The target is a DsrE family protein from unclassified Candidatus Bathyarchaeota.

Target sequence: MNDETTFIFRSKVEPGSRFWEGLRLSAAFVGMDHIPTIVFMDAAVSGLKPNALPLRQLWEYLKVTADLAGINVLDTDMKEANLTLADLDPQLNVKMITIDELAERLSENRVAAIFLE

Starting binder: SDNDKAFVIEVTFKKNGKKQLVPVIAENAKEALRKVKELYEEVGLEIDPKIVPYESVGDWFANLLKELQ

Here is the predicted structure of the unmutated complex.
Amino acid sequence: MNDETTFIFRSKVEPGSRFWEGLRLSAAFVGMDHIPTIVFMDAAVSGLKPNALPLRQLWEYLKVTADLAGINVLDTDMKEANLTLADLDPQLNVKMITIDELAERLSENRVAAIFLE
Amino acid sequence: SDNDKAFVIEVTFKKNGKKQLVPVIAENAKEALRKVKELYEEVGLEIDPKIVPYESVGDWFANLLKELQ
């Protein structure tokens, strides 16, 4: 398990947002055998729904990240959005984590990449 | 937004004094610090953030990859 880096996605899913930059960077990291912990929260959660991403390239980055690093979503943000794992794209195999689990992962890493807005 | 700039924030955790590097995009240094502090406080982590010098986002990512090797 590689706990050196955490990527946190909070940006709304739209062209030109930090969401795009984060997905490209996460795909680049896993392609170089650096496996970050990936966490989605806030507005970014909507990007995990089936057909939520407007461009195939963006989905490809998300899919490779999910396959190689795994995708975690904050349970409280799922509840606030009135979503369950069944509402998300099954190909992503998303897991829920708690705020306490996120805090633990975040506090143990030497680097955190945060994609806000 | 075209007004956004790249920053690297050094986060010091108050609990144990450990340090962490956090790249962030924001309109200015004040916003970068605020955004990071708010996120960490939201998840229950008390931190001391400060801007550290980086020449570009590309340099930051290259250094990040070197540290992980």

All structures and effects described here are predictions from a structural model, plausible but untested by experiment.

The first design carries D4E, L21N and Q69T, and predicted binding is unchanged. Either acid at binder position 4 forms a salt bridge with target R18. Position 21 pairs with target R110 and A112 through its backbone, which may be why its side chain can change. T69 gains a hold on target H34 without net benefit. The starting binder remains the template, the best design so far and the base for new mutations.

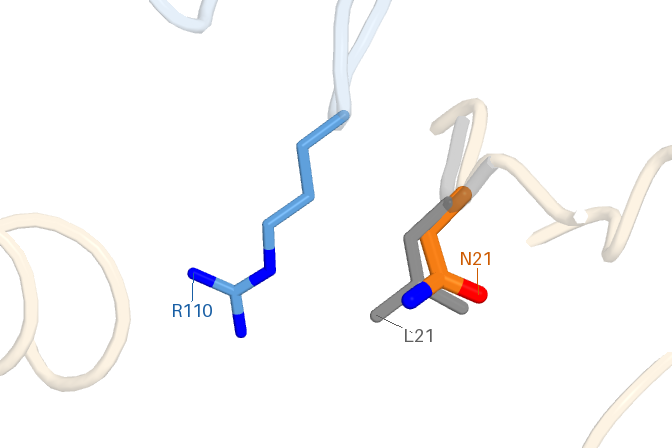
L21N beside target R110, with the old side chain in gray, the new one in orange and the target in blue. Only one of the repeated predictions is pictured each time, with dashes for its possible hydrogen bonds; only those that persist from model to model count as bonds in the text.

Y40L, E42T and E67H together are predicted to be very harmful. In the template, Y40 rests against target L106 and I114, E42 forms a salt bridge with target R10, and E67 is peripheral. Losing the ring and the salt bridge could be costly, but the mutant cannot be placed reliably enough to tell.

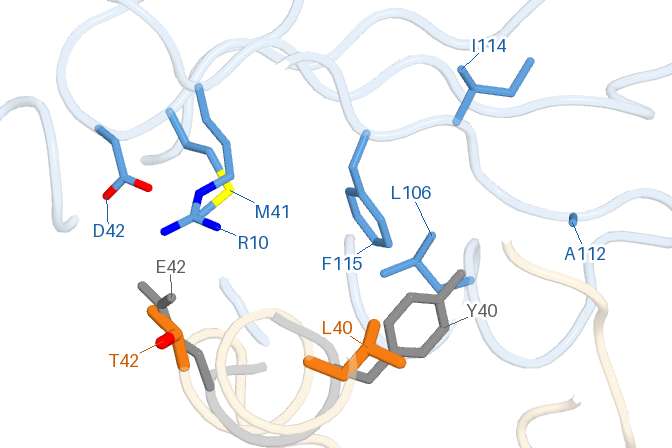
Y40L and E42T, with target R10, D42, L106 and I114.

On its own, F13H is predicted to be harmless. Histidine lies against target S107 just as phenylalanine does, so either ring seems acceptable beside this small polar residue. A few contacts shift elsewhere, and the template stays as it is.

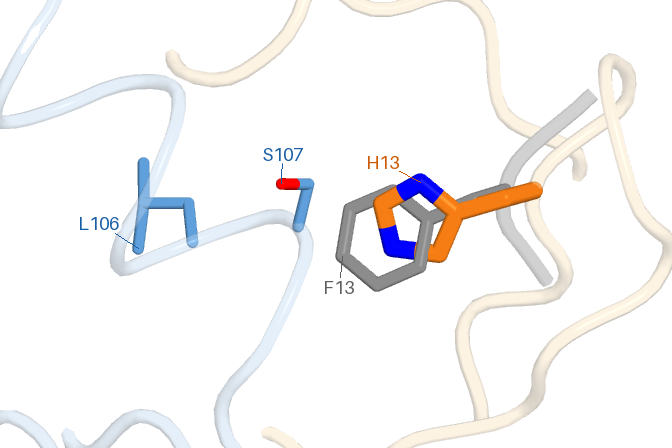
F13H next to target L106 and S107.

With P23G, computed binding goes up. The proline, in the binder's second strand, leans on target A113, whereas glycine makes backbone hydrogen bonds with target A112 and I114. Proline has no amide hydrogen to donate and restricts the backbone, so replacing it probably lets the two strands pair more fully. This design becomes the template.

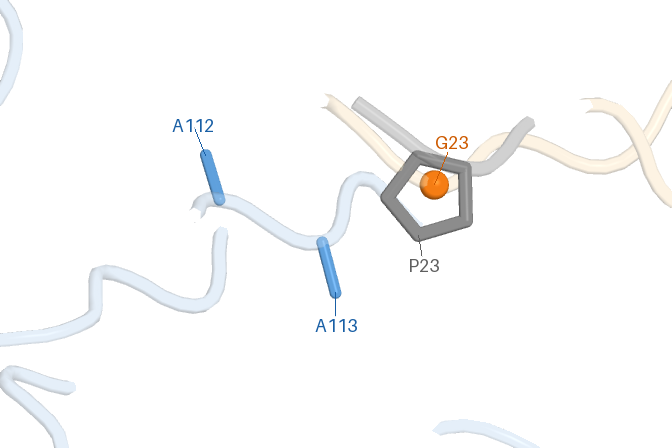
P23G alongside target A112 and A113.

Combining D4Q, G23V and Y40M is predicted to weaken binding. V23 pairs with target A113 and F115 instead of A112 and I114, and binder L21 also moves along to target A113, so the strand pairing slips by one residue. Meanwhile, Q4 loses the salt bridge to target R18 and M40 only grazes target L106. Any of these could contribute.

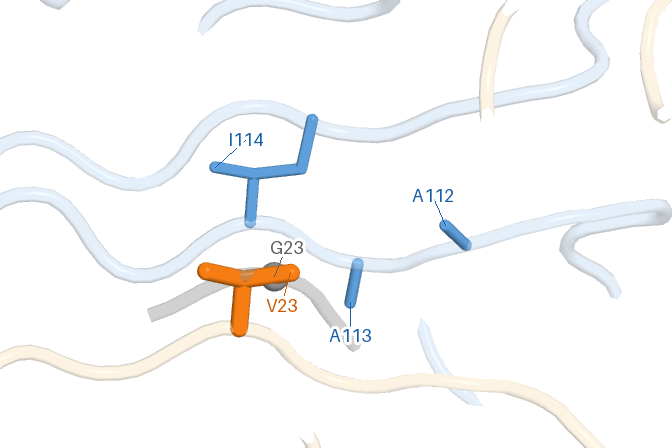
G23V with target A112, A113 and I114.

The calculation disfavors F13H, V24E and V43I. H13 keeps its contact with target S107, and I43, in the first helix, reaches target I99 and A103 as well as L102. E24, however, puts a negative charge near target E117. That repulsion is a plausible cause, though it is not tested alone.

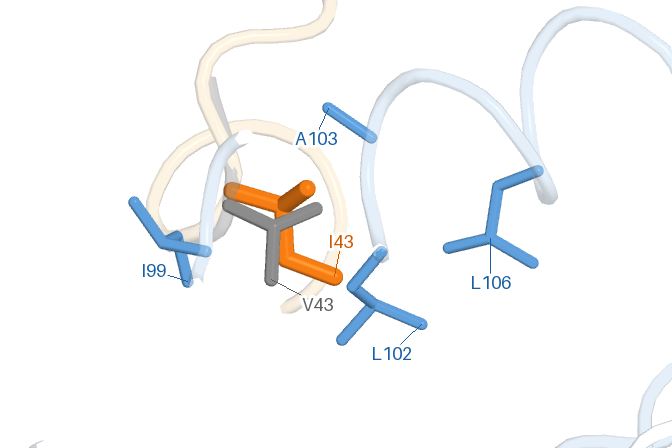
V43I among target I99, L102, A103 and L106.

Next come Q20I, I25A and F61I, and predicted binding is reduced. Q20 hydrogen-bonds to the target backbone at L106 and N109, which an isoleucine side chain cannot do. In the second helix, I61 loses the contacts that phenylalanine makes with target L25 and F29. A25 still touches target R18, so the visible losses are at binder positions 20 and 61.

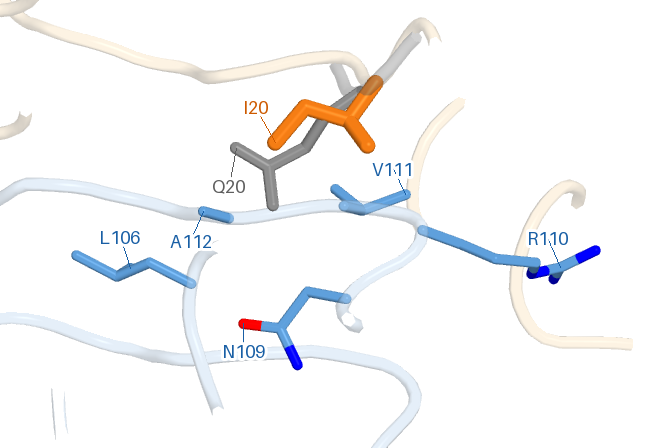
Q20I near target L106, N109, R110 and V111.

D4W, V43Y and F61P send computed binding sharply down. No dependable complex emerges, so only general chemistry offers reasons: W4 cannot form the salt bridge to target R18, Y43 may be too large for valine's place against target L102, and P61 removes an aromatic contact while probably disturbing the helix.

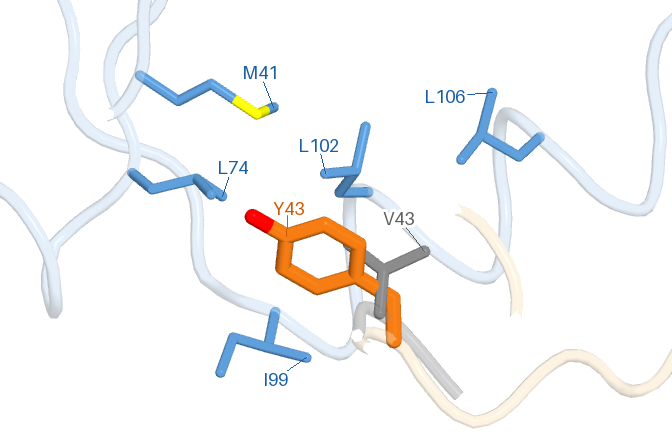
V43Y with target M41, I99, L102 and L106.

A design with K37R, F61W and K66H is predicted to strengthen binding. Positions 37 and 66 make no lasting contact with the target before or after, which points tentatively to the larger ring at 61. Yet W61 keeps target L25 and loses F29, so the contacts do not explain the gain. All three mutations join G23 in the template.

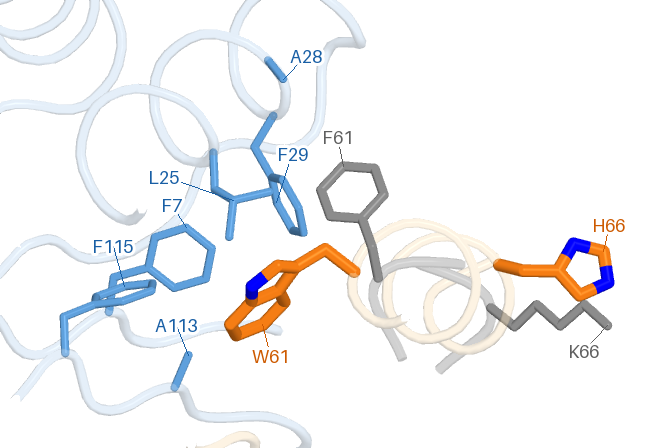
F61W and K66H, with target L25, F29 and F115.

A62L is predicted to be harmful. Neither residue at this second-helix position engages the target steadily, but its neighbors rearrange: W61 takes over target V111 from L64, and L68 loses target E4. The added bulk may act indirectly, by changing how the helix sits.

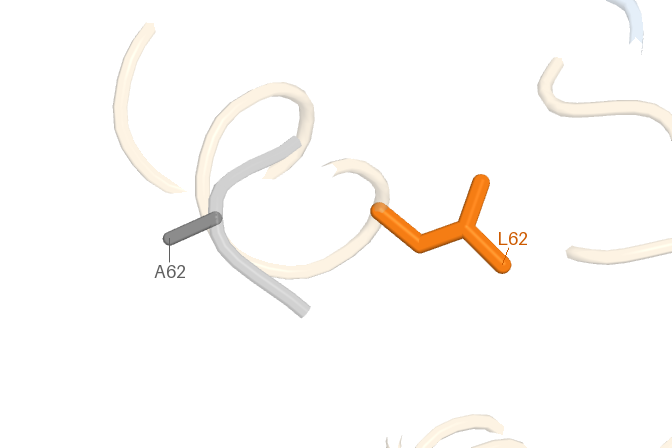
A62L, with the old binder overlaid on the new pose and no target residue near enough to draw.

With L39F, L64Q and L68N, computed binding goes down. F39 stays against target I8, M41 and L106, trading I114 for F115. Q64 still meets target V111, while N68 hydrogen-bonds to target H34 but gives up E4, T5 and V111. Making two interface leucines polar is a likely cost.

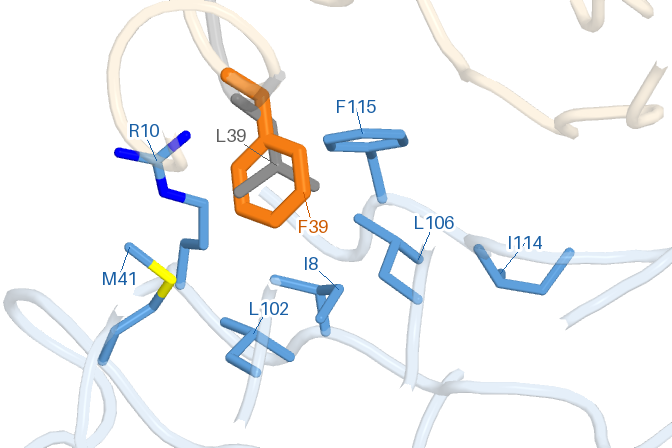
L39F among target I8, M41, L106, I114 and F115.

E42Q, L65H and E67K are strongly disfavored by the calculation. Neutral Q42 avoids the nearby negative charge of target D42 but forfeits the salt bridge to R10. H65 loses leucine's packing against target F29, M32 and H34, and position 67 has little contact either way. Both helices thus lose an attachment, which may explain the size of the drop.

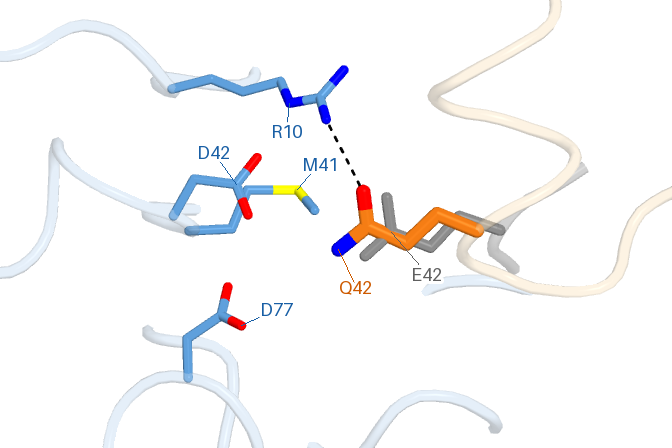
E42Q near target R10, M41, D42 and D77.

Q69L, at the binder's C-terminus, is predicted to weaken binding. Glutamine only brushes target H34, and leucine only brushes target R18, but the binder as a whole shifts. W61 moves from target L25 to V111, and L64 does the reverse. The local contacts do not reveal why.

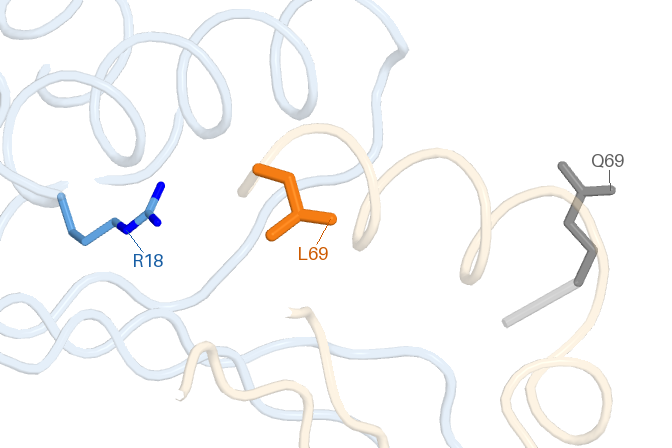
Q69L and target R18, with the old binder superimposed on the new pose.

Predicted binding is greatly reduced by F13Y, L39W and Y40K. In the template, L39 and Y40 cover a hydrophobic patch formed by target I8, M41, L106 and I114, while F13 touches target S107. Tryptophan may overfill the patch, and lysine would bring a charge to it. Both ideas are tentative, because the mutant's placement is uncertain.

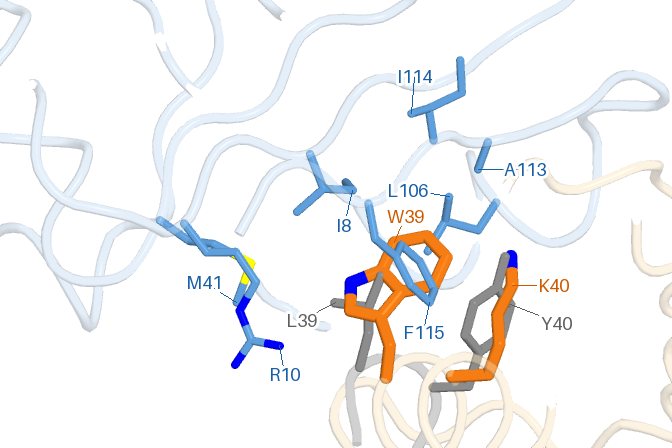
L39W and Y40K, with target I8, M41, L106 and I114.

V43P, L64V and L68E are predicted to be very harmful as a set. P43 retains target I99, L102 and A103, but proline may strain the first helix. V64 keeps target V111 and adds F29. E68 hydrogen-bonds to target H34, yet loses T5 and V111 and sits close to target E4, where the two acids probably repel.

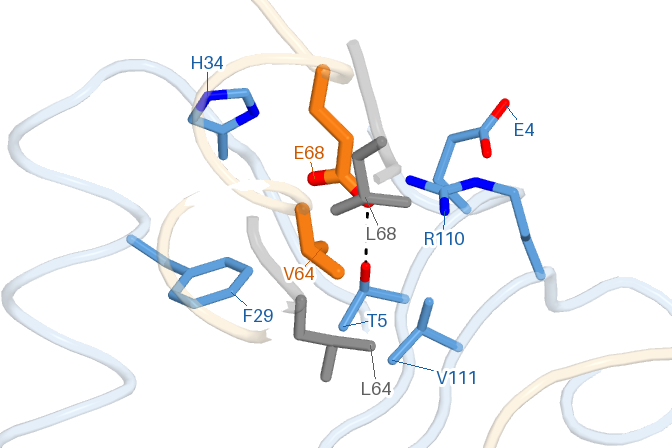
L68E and L64V near target E4, F29, H34 and V111, with the old binder overlaid on the new pose.

With I25L, K35G and L39F, predicted binding is improved. Binder L25 keeps target R18 and also reaches E21 and F115. G35 gives up most of lysine's contact with target L116 but removes a positive charge near target R18, which now forms a salt bridge with binder E31. F39 holds leucine's contacts and adds target R10. L39F also appears in an earlier, disfavored design, and no single mutation can take the credit here. All three are kept.

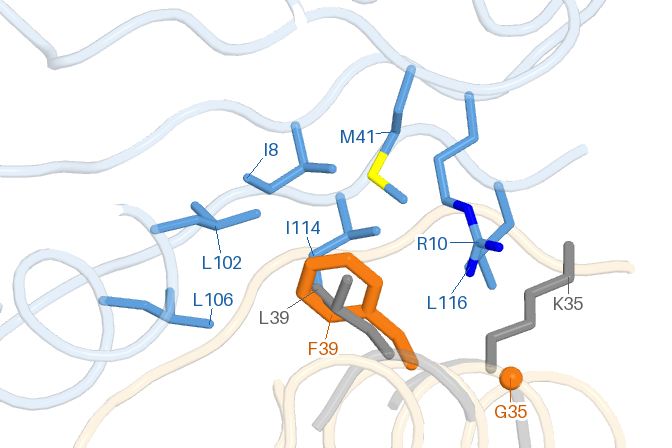
L39F and K35G, with target I8, R10, M41, I114 and L116.

This is the best design overall. It carries P23G, I25L, K35G, K37R, L39F, F61W and K66H, has a confidently modelled interface, and is predicted to bind far better than the starting binder.

Final binder: SDNDKAFVIEVTFKKNGKKQLVGVLAENAKEALRGVREFYEEVGLEIDPKIVPYESVGDWWANLLHELQ

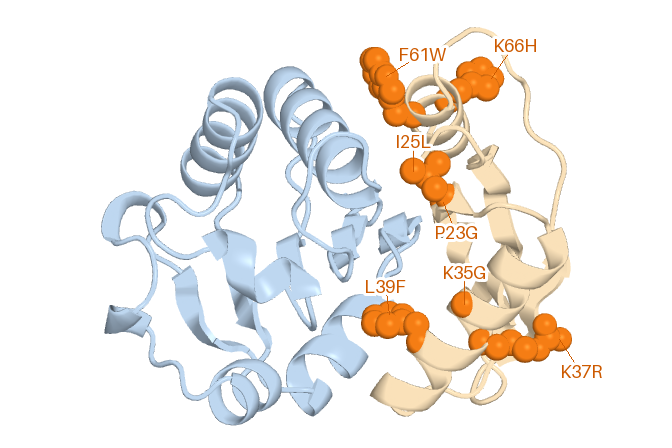
The final complex, with the target in pale blue, the binder in pale orange and side chains that differ from the start as orange spheres.

Against this target, the predictions favor a paired strand supported by hydrophobic helices. Binder positions 21 and 23 bond to the backbone of target R110, A112 and I114, and Q20 adds hydrogen bonds of its own. Glycine in place of proline at 23 is the only gain traced to a single mutation.

On the first helix, the favored designs have leucine or phenylalanine at 39, tyrosine at 40 and valine at 43, covering the target surface around I8, M41, L102 and L106. On the second, they have an aromatic ring at 61 against target L25, and leucines at 64, 65 and 68 around target F29, M32 and V111. Acids at binder positions 4, 31 and 42 complement target R18 and R10.

The evidence on what to avoid comes mostly from combined mutations. It argues against prolines in the helices, polar replacements for the second helix's interface leucines, very large rings at 39 or 43, and acids near target E4 or E117. Even away from the main contacts, at 62 or 69, introducing a leucine is predicted to weaken binding.